The target, a type II toxin-antitoxin system HicB family antitoxin from an Acidimicrobiia bacterium: MSLTPDTKAQPSVSDTHHLTVVRSDRWWAIKADNLPGCHSQAKRRAKIKSTARDAIAMWFDADKSEVGPLVVTFTNQGAPQKKNEPTKPSHNPKP

The starting antibody Fv: VH: QVQLQESGPGLVAPSQSLSITCTVSGFSLTSRIVNWVRQPPGKGLEWLGMIWFDGDTYYNSALKSRLSISKDNSKSQVFLKMNSLHTDDTARYYCARLFKYSLKYWGQGTTLTVSS VL: DIVLTQSPASLSASVGETVTITCRASGNIYGNLAWYQQKQGKSPQLLVYSASTLADGVPSRFSGSGSGTQYSLKINSLQPEDFGSYYCQHLPINLLTFGGGTKLEIK

A model of the two together, with the target as the first chain:
């Protein structure tokens, strides 16, 4: 039991939670970066944040309204900076 | 010490309605999620639905049209209602508290028999 | 919806043997898998959550493993009290699903 104690700060439900999101087959796979085992998936891109909020609430055994802000990072694997804004030619590219 | 205990009518006729009560102690329904699960004789476990501390409910899609889960926080009670019973609804009914995506705390279950 | 398929459906083994029960998911469940033991006439008891974390009070002869779509529960050195049914379970958010179960009989 012991503990090594946790020398890392323990996460709190009200912290800002960072999500890594990857398209996997026909789902958006969602990982809450600092919460071990807090993985979820959403079928539609628009549902990513609400799905993650539910998963984080369940991880903490807490109410969904207590979950802090969510920051989403989409990753394409292999390219660290592809999520940045495009260099423009004339107007915004389409997603 | 977390405890859950189910109570229900035991025997009900087909086409009638079921009402089962889960009485909890050792935690508050305002801070925890409770689930309902049933098990027909000799068969596996079937999840029925859950109620979140804020009252949101979610149901097994195959049974959703017949199920209603509600609670009374001040009495520490969660209620399962099921309409239009058939003999296939004969089962042992459990309530259980959610813990990290799993069901750590279970009641002893109460048996419902649906028979003419 | 995710479907969990357990194998084998039933299994006989002797005290002292090591057995493995498997649970296959129809899609990636990212380690969100629990295992339960149910002895005849009793409520299910949580053995493992998050694929590999042993619940409090569970003997160390039980272990869970797996990732992706393939998960296993291993029981080393079977004891007479280990007979019963075993279920895997996944909760993707607000829809909980059980596997079909594995009945373990001790010779």
């Amino acid at each position: 039991m012991s503990l090594t104690p946790d020398t890392k700060a323990q996460p709190s439900v009200s912290d800002t939670h960072h999500l890594t999101v990857v398209r996997s087959d026909r789902w958006w796979a969602i990982k809450a970066d600092n919460l071990p085992g807090c993985h979820s998936q959403a079928k539609r891109r628009a549902k990513i944040k609400s799905t993650a909020r539910d998963a984080i609430a369940m991880w903490f055994d807490a109410d969904k309204s207590e979950v802090g802000p969510l920051v989403v990072t989409f990753t394409n694997q292999g390219a660290p900076q592809k999520k940045n804004e495009p260099t423009k030619p004339s107007h915004n590219p389409k997603p | 010490q977390v405890q859950l205990q189910e109570s229900g009518p035991g025997l009900v006729a087909p086409s009638q309605s079921l009402s089962i009560t889960c009485t909890v102690s050792g935690f508050s329904l305002t801070s925890r999620i409770v689930n309902w699960v049933r098990q027909p004789p000799g068969k596996g476990l079937e999840w029925l639905g859950m109620i979140w501390f804020d009252g949101d409910t979610y149901y097994n899609s195959a049974l959703k049209s017949r199920l209603s889960i509600s609670k009374d926080n001040s009495k520490s009670q969660v209620f399962l209602k099921m309409n239009s019973l058939h003999t296939d609804d004969t089962a042992r009914y459990y309530c259980a508290r959610l813990f990290k995506y799993s069901l750590k705390y279970w009641g002893q279950g109460t048996t419902l028999t649906v028979s003419s | 919806d995710i479907v969990l398929t357990q194998s084998p459906a039933s299994l006989s083994a002797s005290v002292g043997e090591t057995v493995t029960i498997t649970c296959r998911a129809s899609g990636n469940i990212y380690g969100n898998l629990a295992w339960y033991q149910q002895k005849q006439g009793k409520s299910p008891q949580l053995l493992v959550y998050s694929a590999s974390t042993l619940a409090d009070g569970v003997p160390s002869r039980f272990s869970g493993s797996g990732s992706g779509t393939q998960y296993s529960l291993k029981i080393n050195s079977l004891q007479p009290e280990d007979f019963g049914s075993y279920y895997c379970q996944h909760l993707p958010i607000n829809l909980l699903t059980f596997g079909g179960g594995t009945k373990l009989e001790i010779k």

The site comprised a strand (His39, Ser40, Gln41), helical residues (Asp54, Ala57, Met58, Lys64) and loop residues (Gly37, Asp61, Asp63). Antibody residues are marked HC or LC and numbered sequentially along each chain; unmarked residues are the target's. Every structure and binding change here was predicted computationally, not measured.

The first mutant was LC Asn32Thr/Pro92Phe. The starting Fv could not be placed reliably, so the old residues had no assignable contacts. The predicted interaction gained strength, and this became the parent. LC Thr32 lay against Gly37 and LC Phe92 against Ser40 and Gln41, where its ring plausibly gave a foothold on the strand.

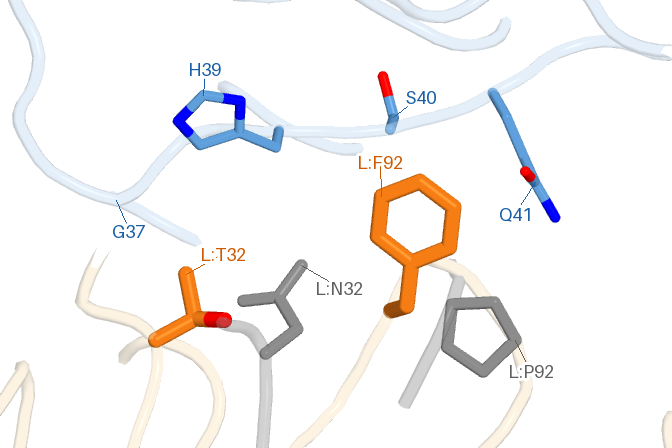
LC Asn32Thr/Pro92Phe near Gly37, Ser40 and Gln41, with old side chains gray, new ones orange and target residues blue. In every panel, a dashed line is a polar contact in that particular model; some don't hold up in repeat predictions, and the text doesn't count them.

HC Ile33Phe with LC Tyr30Leu changed residues resting on Met58 and His39, respectively. This mutant was expected to bind less avidly. No dependable pose emerged; crowding at Met58 or losing a ring beside His39 could have been responsible.

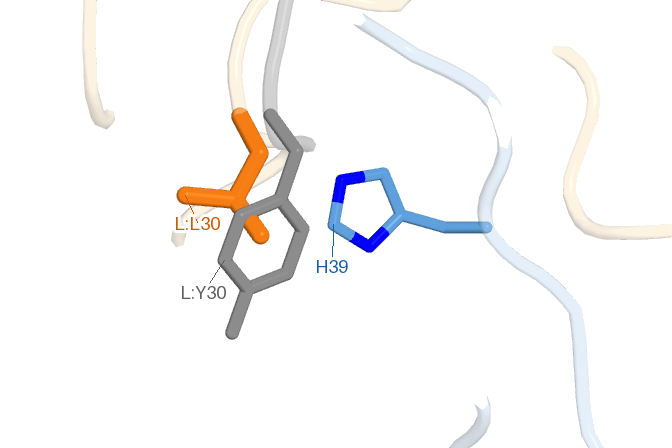
LC Tyr30Leu beside His39, overlaid on the parent's pose.

LC Thr32Asn/Ile93His restored the asparagine facing Gly37 and replaced an isoleucine lying on Ser40 and Gln41. The result was a large gain in predicted affinity, and a new parent. In a shifted pose, LC Asn32 hydrogen-bonded to the Gly37 backbone and LC His93 to Ser40. Either bond may have helped align the light chain.

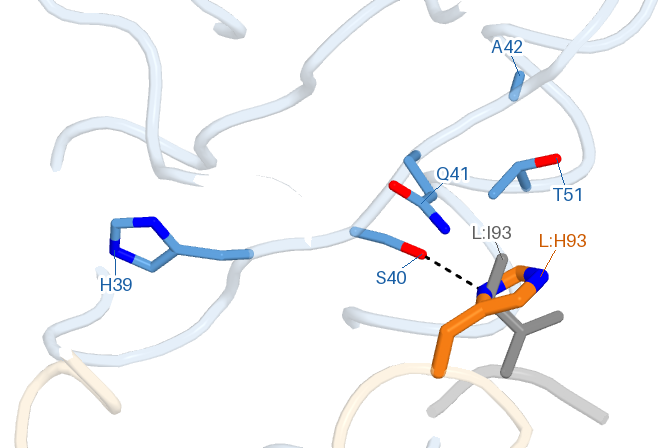
LC Ile93His near His39, Ser40 and Gln41.

LC Tyr30Ser/Thr97Ser altered the tyrosine on His39 and a threonine with no lasting contact. It lowered predicted affinity sharply. The pose moved, LC Ser30 only grazed Gly37 and His39, and LC Ser97 stayed clear, making the missing ring the likelier cause.

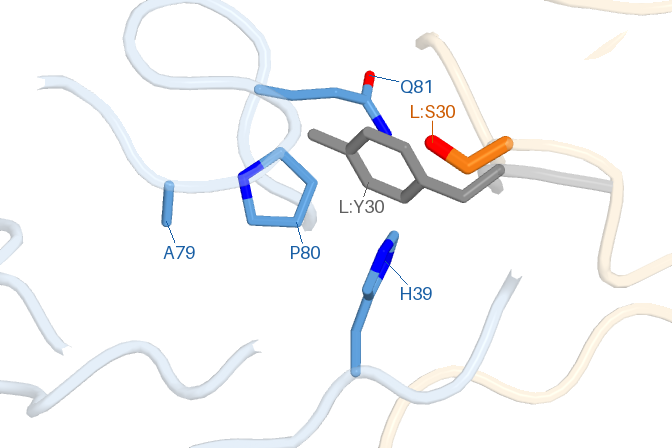
LC Tyr30Ser near His39 and Pro80.

HC Arg32Glu/Ile33Tyr replaced the isoleucine on Met58 and an arginine that touched Ala62 and held Asp61 by both side chain and backbone. Computed affinity declined steeply, and the pose became uncertain. Glutamate may have repelled Asp61, and tyrosine may have crowded Met58.

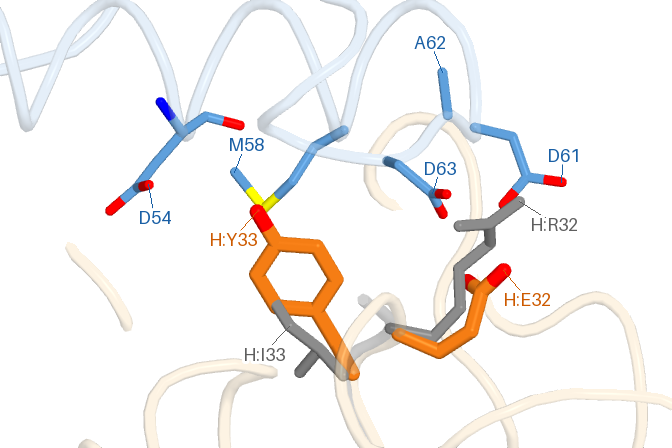
HC Arg32Glu/Ile33Tyr near Met58 and Asp61, overlaid on the parent's pose.

Next came HC Ile33Lys/Tyr101Gly with LC Tyr30Trp/Leu95Asn. Both HC residues had touched Met58, with HC Tyr101 also meeting Trp59 and hydrogen-bonding to the Ala55 backbone. LC Tyr30 had touched His39, while LC Leu95 had no steady partner. The mutant was predicted to bind far less strongly. It could not be placed, perhaps because Met58 lost much of its nonpolar cover.

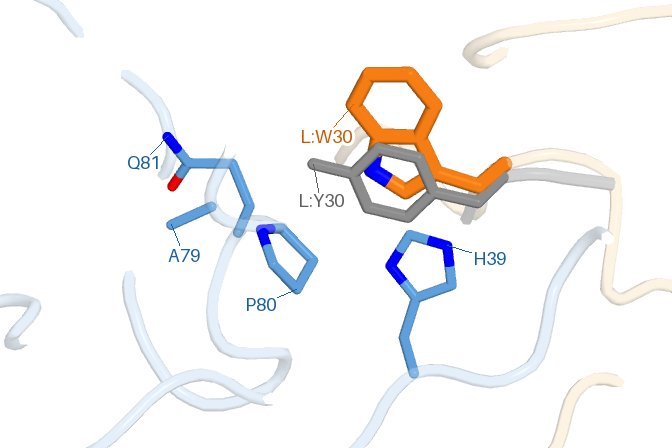
LC Tyr30Trp near His39, overlaid on the parent's pose.

HC Arg32Lys/Ile33Leu revisited the pair facing Asp61 and Met58. The modelled interaction lost strength. The lysine kept both bonds to Asp61 and the leucine still met Met58, but the pose shifted and LC Phe92 left Ser40. Side-chain shape apparently mattered even with the chemistry conserved.

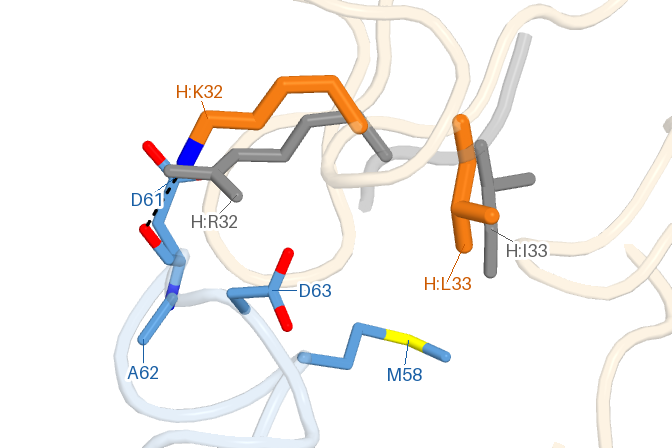
HC Arg32Lys/Ile33Leu near Met58, Asp61 and Ala62.

HC Ile33Val/Trp52Phe/Phe53Lys/Leu98Gln changed two aliphatic residues on Met58 and two rings on the target's Asp54, the second also touching Lys64. This Fv was expected to bind less avidly. As it shifted, HC Phe52 reached Met58 and HC Lys53 bonded to the Ala62 backbone, but HC Val33 lost contact and HC Gln98 only brushed the target. HC Lys100 also traded its bond to the Met58 backbone for one to that of Trp59. A looser hold around Met58 was a plausible cause.

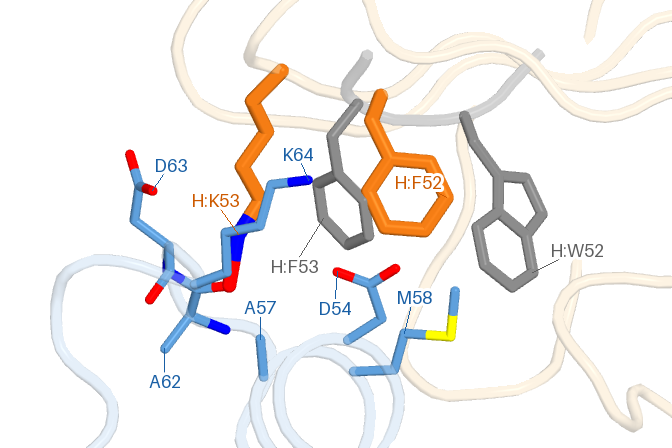
HC Trp52Phe/Phe53Lys near the target's Asp54, Met58, Ala62 and Lys64.

HC Tyr101Arg with LC Leu95Phe exchanged the ring on Met58 and Trp59, along with a leucine lacking stable contacts. There was a large loss of predicted affinity. No reliable pose remained, possibly because a charge suited that nonpolar patch poorly.

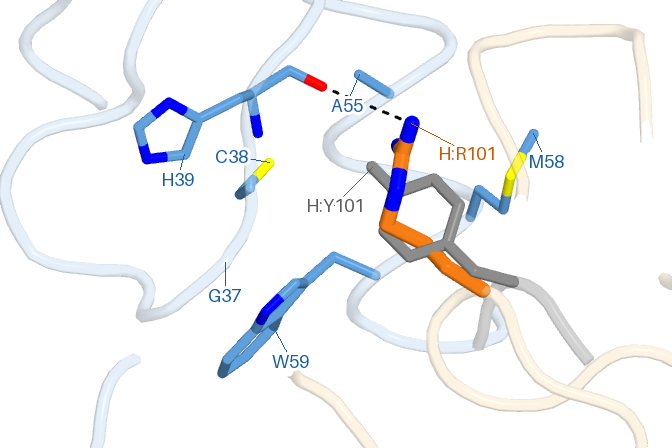
HC Tyr101Arg near Ala55, Met58 and Trp59.

HC Arg32Tyr with LC Asn32Leu/His93Gln/Thr97Lys replaced the hydrogen-bond partners of Asp61, Gly37 and Ser40, plus a noncontacting threonine. This cut predicted affinity severely and left the pose unresolved. Leucine's side chain cannot bond to Gly37, but that was only one of several possible costs.

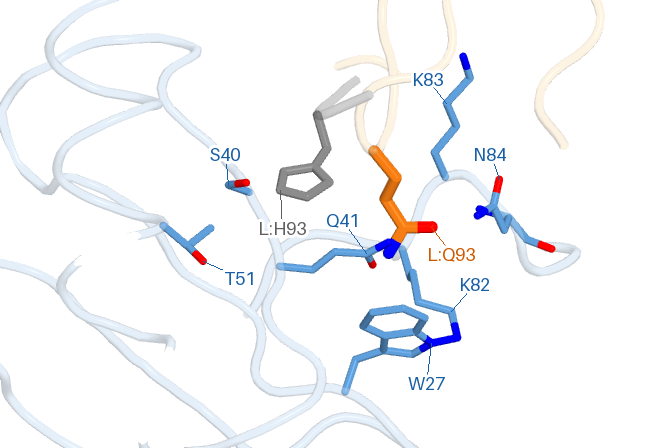
LC His93Gln near Ser40 and Gln41, overlaid on the parent's pose.

HC Arg97Gly with LC Phe92Leu changed an arginine salt-bridged to Asp61 and the ring spanning His39, Ser40 and Gln41. Computed affinity declined greatly. With no trustworthy pose, a lost charge pair, a more flexible loop and reduced strand coverage were all candidate explanations.

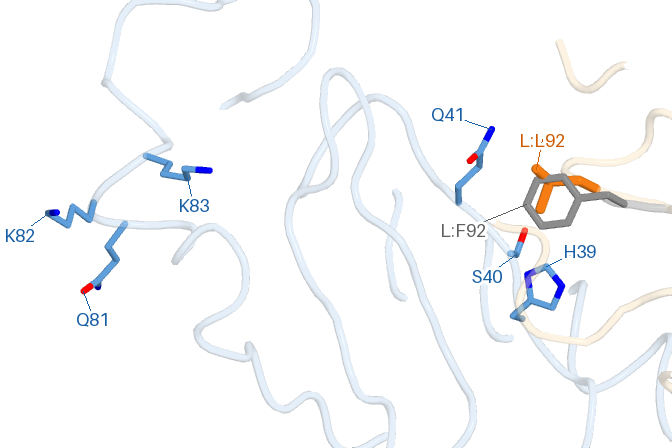
LC Phe92Leu beside His39, Ser40 and Gln41.

HC Phe53Ser/Phe99Gln/Tyr101Leu came with LC His93Ala. In order, the old residues had met the target's Asp54 and Lys64; Asp61; Ala55, Met58 and Trp59; and Ser40. The mutant was predicted to bind more strongly and became the parent. HC Leu101 stayed on Met58, while the other three new residues hardly reached the target. The shifted pose brought HC Met50 onto Met58 and HC Trp52 onto Ala57 and Lys64. That packing may have outweighed the lost contacts, which included the Asp61 salt bridges of HC Arg32 and HC Arg97.

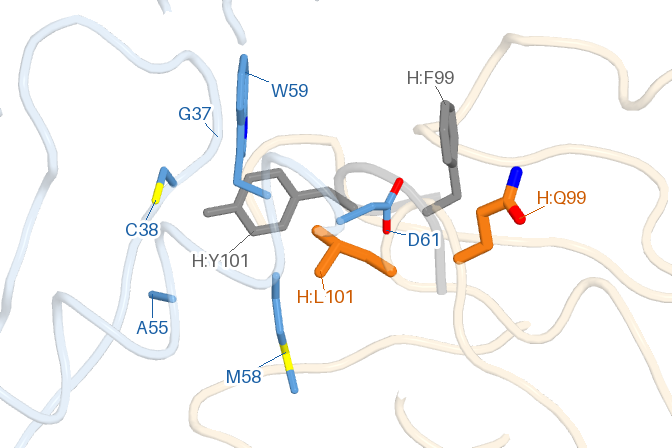
HC Phe99Gln/Tyr101Leu near Met58, Trp59 and Asp61.

HC Arg32Glu/Leu98His with LC Tyr30Asn/Leu91Pro altered an arginine now just skimming Asp61, two leucines on Met58 and the tyrosine on His39. Binding was expected to be much less avid. The pose was indeterminate, perhaps because packing suffered on helix and strand together.

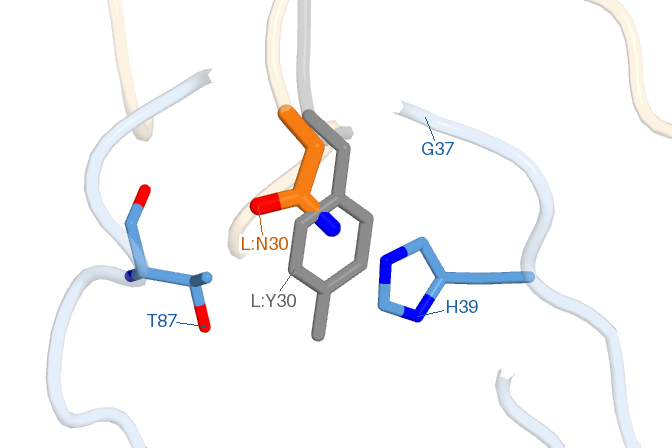
LC Tyr30Asn near Gly37 and His39, overlaid on the parent's pose.

HC Asp54Asn/Leu98Lys swapped an aspartate salt-bridged to Lys64 and a leucine on Met58. The outcome was a loss of predicted affinity. HC Asn54 scarcely reached Lys64. In the altered pose, HC Lys98 lay on Met58, bonded to its backbone and paired with Asp61, but HC Lys100 lost its own bridge to Asp61. One charge pair seemingly just replaced another there, while the one from HC Asp54 was gone.

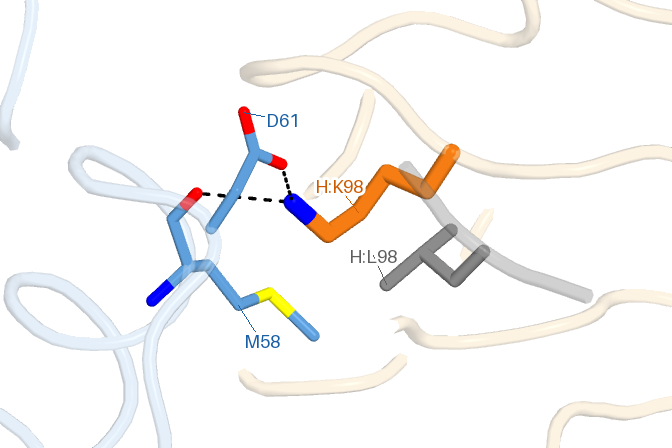
HC Leu98Lys beside Met58 and Asp61.

HC Leu98Lys with LC Leu91Met exchanged two leucines touching Met58. It lowered predicted affinity substantially. Both replacements still met Met58, but the pose moved, HC Lys98 again took over Asp61 from HC Lys100, and HC Asp54 no longer packed against Lys64. Branched leucines may have seated Met58 better, though the contacts did not explain so large a drop.

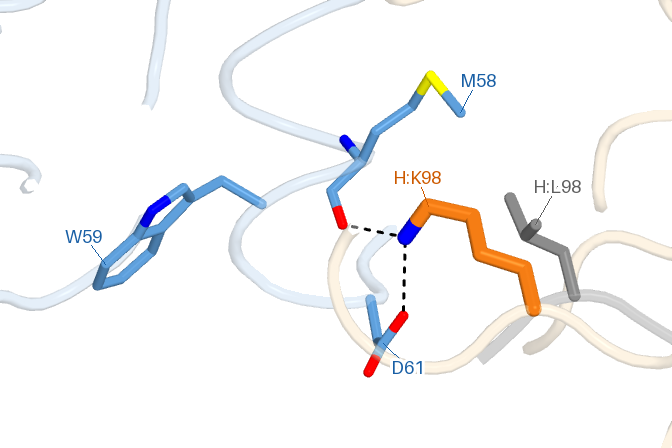
HC Leu98Lys near Met58, Trp59 and Asp61.

HC Asp54Asn/Lys104Asp changed the aspartate on Lys64 and a lysine without a consistent contact. Computed affinity declined. HC Asn54 again only brushed Lys64. As in the earlier mutant with this swap, HC Tyr58 gained a hydrogen bond to Lys64, apparently too little to replace the salt bridge.

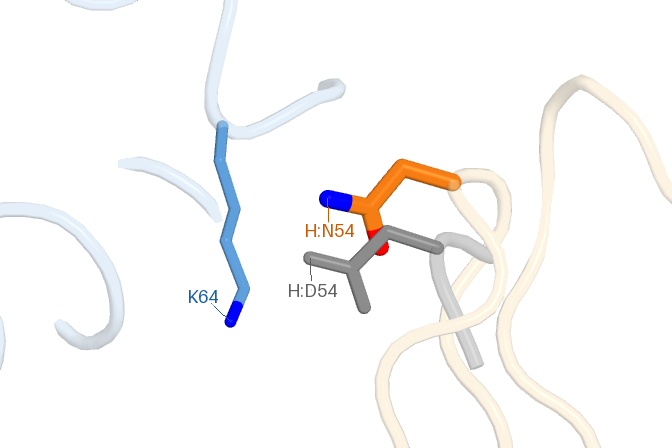
HC Asp54Asn beside Lys64.

HC Ser31Asp/Asp54Ser with LC Leu91Arg/Phe92Trp replaced a serine grazing Asp63 and partners of Lys64, Met58 and the strand, respectively. The mutant was predicted to bind far more weakly and had no credible pose. Putting a charge beside Met58 while removing one beside Lys64 may have contributed.

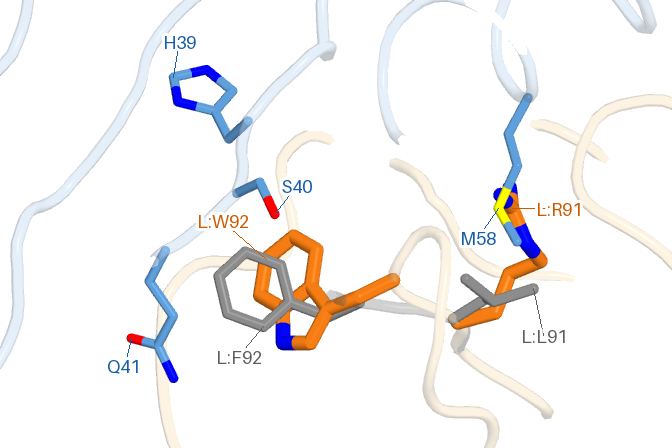
LC Leu91Arg/Phe92Trp near His39, Gln41 and Met58, overlaid on the parent's pose.

The best design, predicted to bind far better than the start, carried HC Phe53Ser/Phe99Gln/Tyr101Leu and LC Pro92Phe/Ile93Ala: VH: QVQLQESGPGLVAPSQSLSITCTVSGFSLTSRIVNWVRQPPGKGLEWLGMIWSDGDTYYNSALKSRLSISKDNSKSQVFLKMNSLHTDDTARYYCARLQKLSLKYWGQGTTLTVSS VL: DIVLTQSPASLSASVGETVTITCRASGNIYGNLAWYQQKQGKSPQLLVYSASTLADGVPSRFSGSGSGTQYSLKINSLQPEDFGSYYCQHLFANLLTFGGGTKLEIK

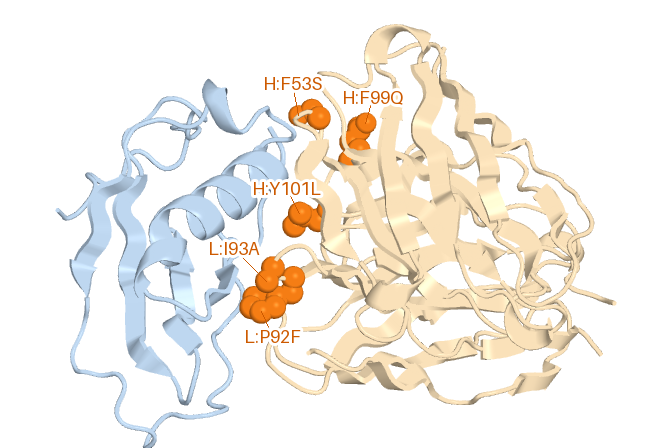
The final complex, with the target pale blue, the binder pale orange and side chains that differ from the start as orange spheres.

This interface was modelled with confidence, but no swap was tested alone, so each positional preference is an inference. Chiefly, the predictions favored a nonpolar pocket around Met58, built from HC Ile33, HC Met50, HC Trp52, HC Leu98, HC Leu101 and LC Leu91. On the strand they favored aromatic rings, LC Tyr30 on His39 and LC Phe92 across His39 to Gln41, with LC Asn32 bonding to the nearby Gly37 backbone.

Around that core they favored complementary polar groups: HC Asp54 and HC Asp56 for Lys64, HC Lys100 for Asp61, and hydrogen bonds from HC Tyr58 and LC Asn94 to the target's Asp54. Small side chains were tolerated at HC 53 and LC 93. The predictions argued against charged or strongly polar swaps in the Met58 pocket, reshaping HC Ile33, replacing either ring on the strand, and neutralizing HC Asp54.